Scientist: The target is a helix-turn-helix type 11 domain-containing protein from unclassified Candidatus Bathyarchaeota: MSTAKLKKDVLKHLQAKPLSLAELAVVMGLKEKRVFRLLRSLFEGSEIAPLRGPDGARKYRTTTEEEKEAAKKAKEGDEEIDDDEDDEEDE

The starting design is this nanobody: QVQLQESGGGLVQAGGSLRLSCAASGSRGIFDIMGWYRQAPGKQRELVAHSYSFGITSYADSVKGRFTISRDNAKNTVYLQMNSLKPEDTAVYYCNAEQWSSNGGWYDYWGQGTQVTVSS

Computed backbone of the complex, before any changes:
């Protein structure tokens, strides 16, 4: 069972609705520690974003195409800023 | 031990601008999420803006188009540029930082707050 396949399965479940770490672990039949690593990897790849429910519960959603595009620009800008940057994006 | 220190608050006329800063110390790396919350007297603390470490930002509807969040990862600092300020923006502004823990949870850190007062 490959990590890449498991990540696709995480995204498939989250496309239906936002879910918590515990909820994902139940529906996938995985230990929470394994699901945490999948979520962290997807977060670093800009494929998911955390959100808070009204009661403070931590859930996760898929990112939009606009969010993925913004994340690509931010990563490129960070590397250029390390070398030689004279422009700054304020948001 | 992580510490967050806000600065840049003060008194400003409506229509004016302020720039808040929040410097983080005691962390080993950059935070996964940094942001600003605010609390007016008699109201609940509300989200103003978030900045994710991978570059996505989000804003409360009440500040969209007027406030801009940015971060400087080298200085472990987050900024809030506040333009076109209104009296209803008057509040204590709190810096917040969040980090994934190794056990699947989130660490959550708060500054002590900086007062912003917008006079008409």
């Amino acid at each position: 069972m490959s990590t890449a396949k498991l990540k696709k399965d995480v995204l498939k479940h989250l496309q239906a609705k936002p879910l918590s770490l515990a909820e994902l672990a139940v529906v996938m039949g995985l230990k929470e520690k394994r699901v945490f690593r999948l979520l962290r990897s997807l977060f670093e790849g800009s494929e998911i974003a955390p959100l808070r429910g009204p009661d403070g519960a931590r859930k996760y959603r898929t990112t939009t195409e606009e969010e993925k595009e913004a994340a690509k620009k931010a990563k490129e800008g960070d590397e250029e800023i390390d070398d030689d940057e004279d422009d700054e994006e304020d948001e | 031990q992580v510490q967050l220190q806000e600065s840049g608050g003060g008194l400003v006329q409506a229509g004016g601008s302020l720039r808040l800063s929040c410097a983080a110390s005691g962390s080993r790396g950059i935070f996964d999420i940094m942001g600003w919350y605010r609390q007016a007297p008699g109201k609940q603390r509300e989200l103003v803006a978030h900045s994710y470490s991978f570059g996505i930002t989000s804003y409360a509807d009440s500040v969209k188009g007027r406030f801009t969040i940015s971060r400087d990862n080298a200085k472990n600092t987050v900024y809030l540029q506040m333009n076109s300020l209104k009296p209803e923006d008057t509040a204590v502004y709190y810096c917040n930082a969040e980090q994934w823990s190794s056990n699947g949870g989130w660490y959550d850190y708060w500054g002590q707050g900086t007062q912003v007062t917008v006079s008409s």

How does it sit?

Colleague: All structures and binding outcomes here are computed, with no experimental support. Numbering is sequential along each chain, not by an antibody scheme.

In CDR3, W100 lies against target F36, L39, R40, F43 and Y60, while W106 rests on target P50 and hydrogen-bonds to target Y60. The nanobody's E98 forms salt bridges with target R52 and R58, and its D108 with R52.

In CDR1, D32 pairs with target R40 and touches F43, and I33 meets target P50. In CDR2, Y52 covers target F43 and P50, hydrogen-bonding to the proline's backbone. F54 also meets target F43, and I56 reaches target E67.

Scientist: Is changing the nanobody's I to V at position 33 and W to M at position 100 likely to harm binding?

Colleague: No, likely neutral, so the starting design stays. The shorter valine only grazes target P50. Methionine keeps target F36, R40 and F43 but loses L39 and Y60, suggesting that a flexible hydrophobic chain covers enough of this patch.

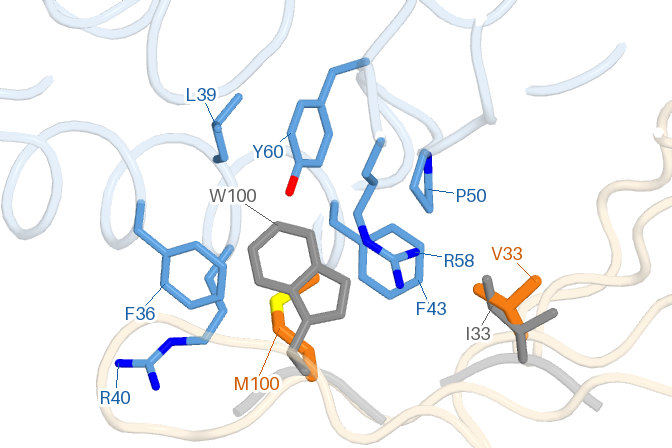
W to M at position 100 and I to V at position 33, with old side chains gray, new ones orange and target residues, including F36, F43 and P50, blue. These views use one predicted model apiece and draw its polar contacts as dashes; a bond that most other predictions lack is treated as absent in the text.

Scientist: Tell me whether T to K at position 57 with W to D at position 106 raises binding.

Colleague: It doesn't; it lowers predicted binding, and no reliable pose emerges. Nanobody T57 has no stable contact to lose, but a small, charged aspartate probably cannot replace tryptophan's ring against target P50.

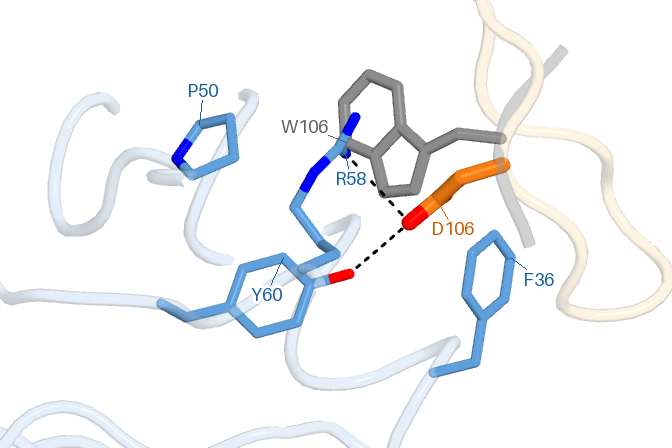
W to D at position 106, with target F36, P50, R58 and Y60.

Scientist: Would D to W at position 32 with G to M at position 55 be a gain or a loss?

Colleague: A predicted loss, with the pose uncertain. Tryptophan cannot keep the salt bridge to target R40, and methionine adds bulk where glycine skims target A74. Either could matter.

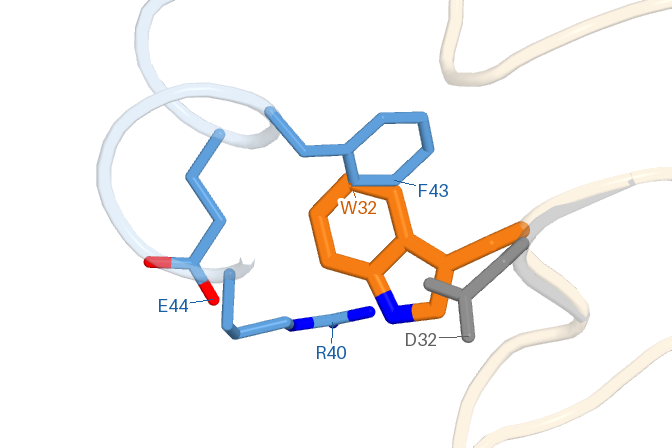
D to W at position 32, overlaid on the earlier pose, with target R40, F43 and E44.

Scientist: Is Y to H at position 59 with W to Y at position 106 likely to be harmful?

Colleague: Yes, likely harmful, and the nanobody cannot be placed reliably. Its Y59 makes no lasting contact, so I suspect position 106, where tyrosine may not span target P50 and Y60 as tryptophan does.

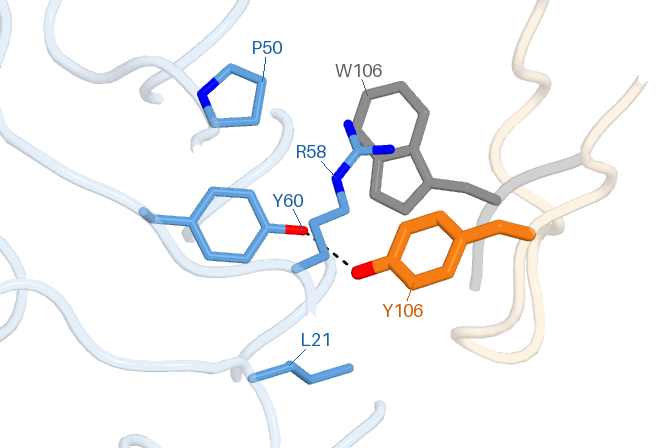
W to Y at position 106, with target L21, P50, R58 and Y60.

Scientist: Does Y to L at position 52 with S to T at position 101 raise binding?

Colleague: It does, by a large predicted margin, making this the best design so far. Both changes carry forward. Leucine gives up the backbone hydrogen bond to target P50 but lies against A49 as well as F43 and P50, a nonpolar surface that plausibly suits it. Nanobody F54 now meets target E44, I56 meets target S46, and S58 hydrogen-bonds to target R61. Position 101 still just brushes target F36. That suggests better seating of CDR2, though neither change is tested alone.

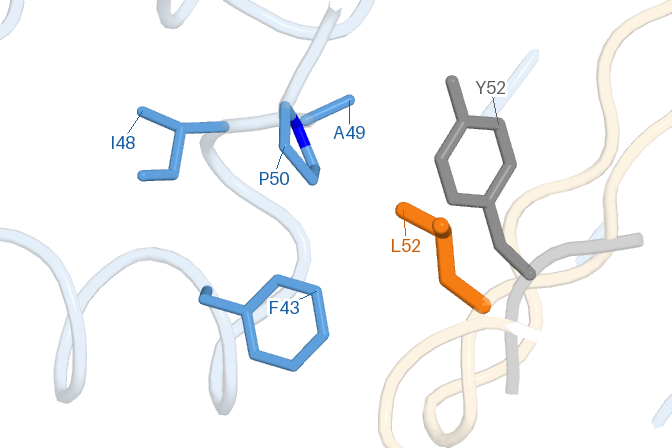
Y to L at position 52, with target F43, I48, A49 and P50.

Scientist: From there, would T to A at position 101 with G to R at position 104 be a gain or a loss?

Colleague: A large predicted loss. Alanine only grazes target F36 and R40, and arginine drops glycine's faint contacts with target L21 and Y60. Nanobody Y37, I56 and S58 lose target R52, T63 and R61, respectively. Perhaps replacing glycine reshapes CDR3 and shifts the binder.

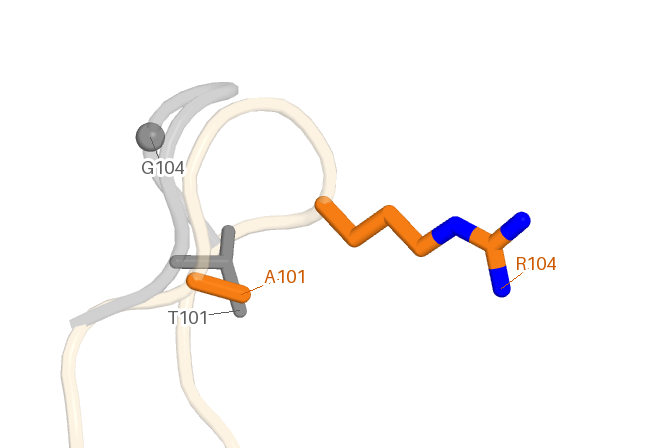
G to R at position 104 and T to A at position 101, with the old binder overlaid on the new pose.

Scientist: Is L to I at position 52 with S to G at position 58 likely to hurt?

Colleague: Yes, likely harmful. Isoleucine keeps target F43 and A49 but misses P50, perhaps because it branches nearer the backbone. Glycine loses the hydrogen bond to target R61, and nanobody Y37 and I56 again lose target R52 and T63.

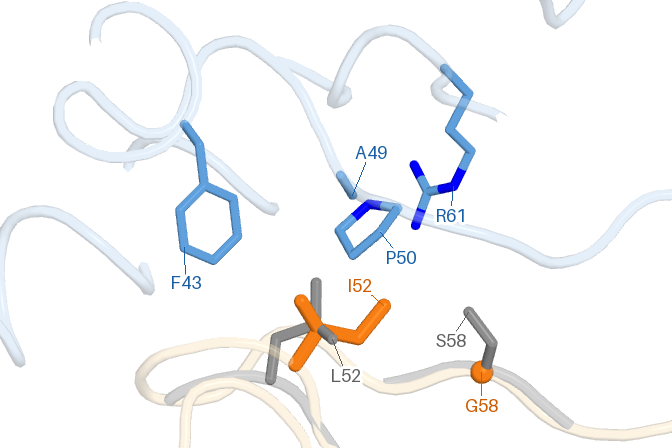
L to I at position 52 and S to G at position 58, with the old binder overlaid on the new pose near target F43, A49, P50 and R61.

Scientist: Say whether H to Y at position 50 with S to N at position 102 raises binding.

Colleague: It doesn't; predicted binding is flat, and neither change is kept. Where histidine skims target P50, tyrosine hydrogen-bonds to its backbone and to target R61. However, nanobody S58 loses its own bond to R61, possibly an even trade. Position 102 still grazes target F36.

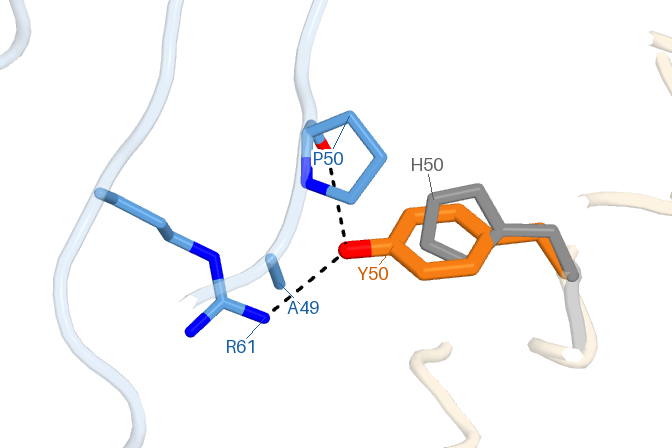
H to Y at position 50, with target A49, P50 and R61.

Scientist: Would S to Y at position 58 with S to F at position 102 be a gain or a loss?

Colleague: A large loss is predicted. Tyrosine forfeits the bond to target R61 without finding another partner, and phenylalanine hardly engages target F36. Both rings seem to add bulk without useful packing.

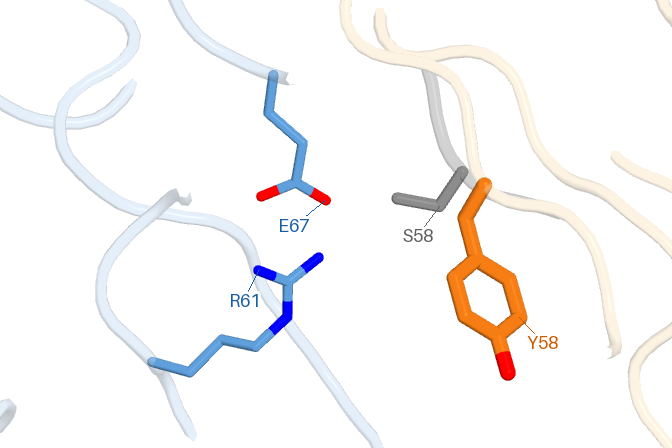
S to Y at position 58, with target R61 and E67.

Scientist: Is T to F at position 101 with G to W at position 104 likely to be harmful?

Colleague: Yes, likely very harmful. Both rings merely skim target F36, with phenylalanine also near R40. Nanobody W106 gains target F43, but L52 loses target A49 and P50, and Y37 loses target R52. Extra bulk in CDR3 may tilt the binder away from those strand residues.

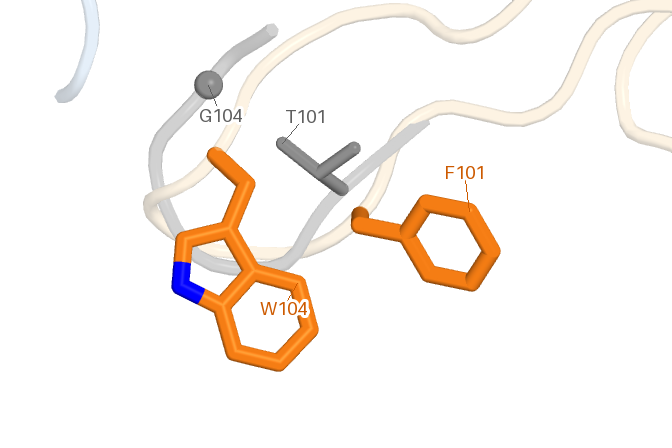
G to W at position 104 and T to F at position 101, with the old binder overlaid on the new pose.

Scientist: Does S to M at position 53 with E to D at position 98 raise binding?

Colleague: It doesn't; predicted binding falls sharply. Aspartate keeps the salt bridge to target R58 but loses R52, presumably because the same charge sits on a shorter chain. Methionine loses serine's light touch on target F43, and nanobody W106 comes off target P50.

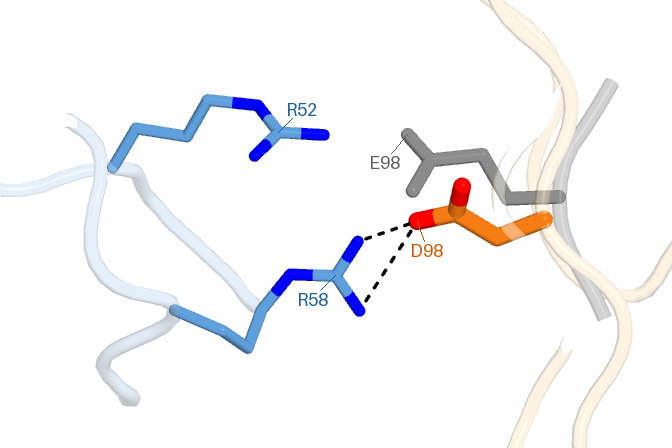
E to D at position 98, with target R52 and R58.

Scientist: Would E to D at position 98 with G to F at position 104 be a gain or a loss?

Colleague: A large predicted loss, with no dependable pose to interpret. Shorter reach toward the target arginines and reduced loop flexibility are both plausible causes.

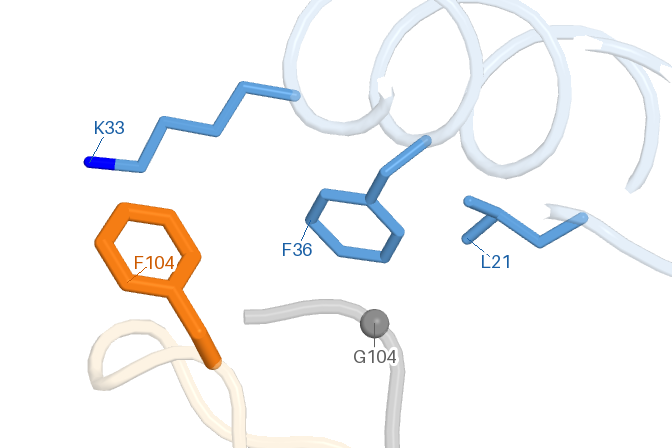
G to F at position 104, overlaid on the earlier pose, with target L21, K33 and F36.

Scientist: Is S to T at both positions 53 and 102 likely to be harmful?

Colleague: Yes, likely harmful. Position 53 slips away from target F43, position 102 still brushes target F36, and nanobody L52 loses target P50. An added methyl may nudge CDR2, though the direct contacts explain little.

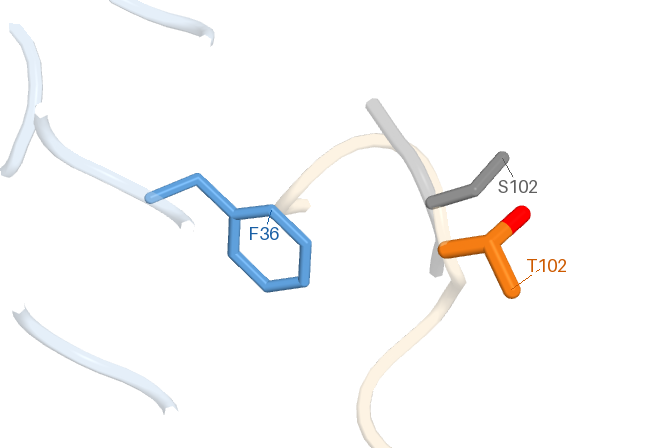
S to T at position 102, with target F36.

Scientist: Tell me whether G to I at position 55 with S to Y at position 102 raises binding.

Colleague: It doesn't; it lowers predicted binding. Isoleucine settles against target A71, which glycine only grazes, while tyrosine stays marginal at target F36. But nanobody L52 and F54 both lose target F43, and F54 loses target E44. The new contact may pull CDR2 off more valuable ones.

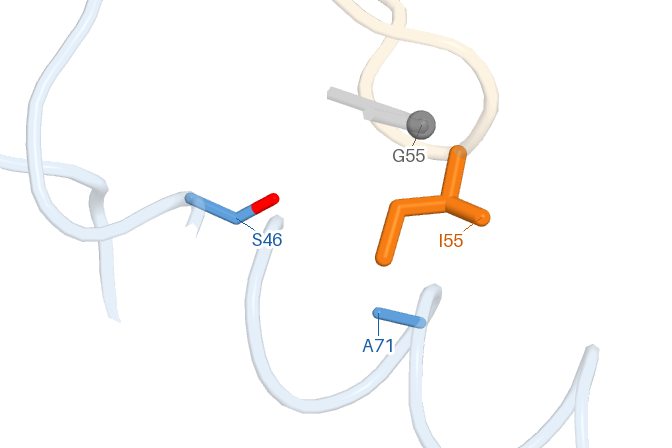
G to I at position 55, with target S46 and A71.

Scientist: Would W to I at position 100 with D to W at position 108 be a gain or a loss?

Colleague: A large predicted loss, without a trustworthy pose. Isoleucine probably covers less of the patch around target F36 and F43, while tryptophan removes the charge that pairs with target R52. Their effects cannot be separated.

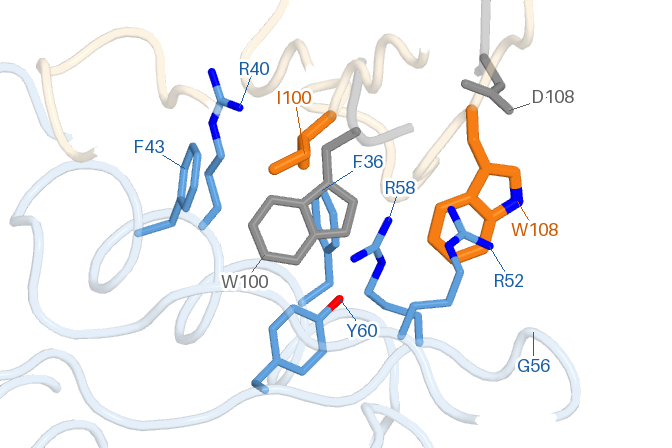
W to I at position 100 and D to W at position 108, with target residues including F36, F43, R52 and R58.

Scientist: Is L to Y at position 52 with T to Y at position 101 likely to hurt?

Colleague: Yes, likely a great deal. The restored tyrosine meets target F43, A49 and P50, as leucine does, and position 101 still skims target F36. Nanobody S58 loses its bond to target R61, but that hardly explains so large a drop.

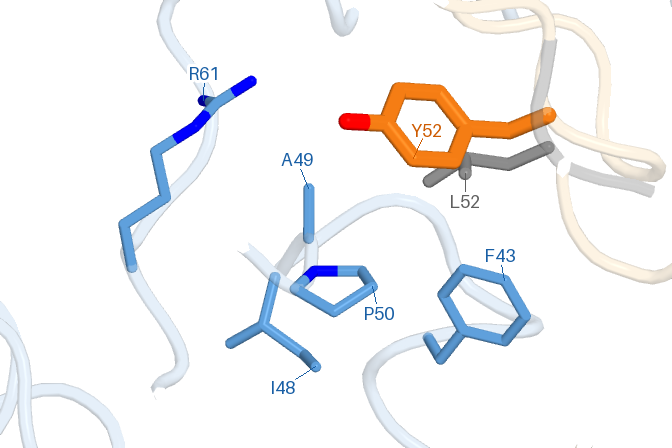
L to Y at position 52, with target F43, A49, P50 and R61.

Scientist: Does S to I at position 58 with D to E at position 108 raise binding?

Colleague: It does, greatly in the prediction, and both changes are kept. Glutamate bridges to target R58 as well as R52, plausibly thanks to its longer reach. Isoleucine trades the hydrogen bond to target R61 for light contact with target A49, R61 and E67, so that bond appears dispensable. Neither change can take sole credit.

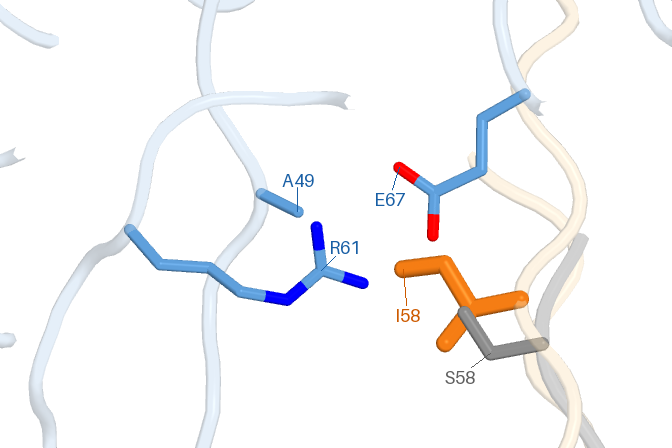
S to I at position 58, with target A49, R61 and E67.

Scientist: Which design is best overall?

Colleague: That one, predicted to bind far better than the start, with a confidently modelled interface. It carries Y to L at position 52, S to I at position 58, S to T at position 101 and D to E at position 108: QVQLQESGGGLVQAGGSLRLSCAASGSRGIFDIMGWYRQAPGKQRELVAHSLSFGITIYADSVKGRFTISRDNAKNTVYLQMNSLKPEDTAVYYCNAEQWTSNGGWYEYWGQGTQVTVSS

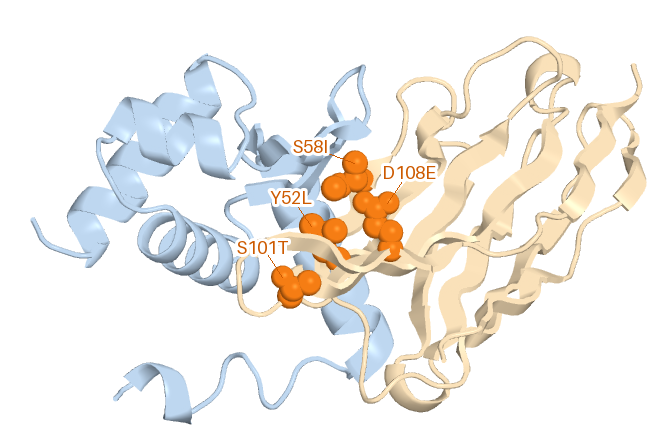
The final complex, with the target pale blue, the binder pale orange and side chains that differ from the start as orange spheres.

Scientist: So what does this target want from a binder?

Colleague: The predictions favor hydrophobic coverage supported by well-placed acids. Nanobody W100 covers the patch around target F36 and F43, though methionine appears tolerated, and W106 spans target P50, R58 and Y60. In CDR2, L52 fits target F43, A49 and P50, with F54 and I56 extending the contact. Glutamates at nanobody positions 98 and 108 each reach target R52 and R58, while D32 pairs with target R40 and framework Y37 hydrogen-bonds to target R52.

Because the changes come in pairs, individual preferences are inferences. Still, the predictions favor keeping the nanobody's G55, G104 and S53 small, and avoiding aromatic rings at 58, 101 and 102, a smaller residue at 106, or a shorter acid at 98.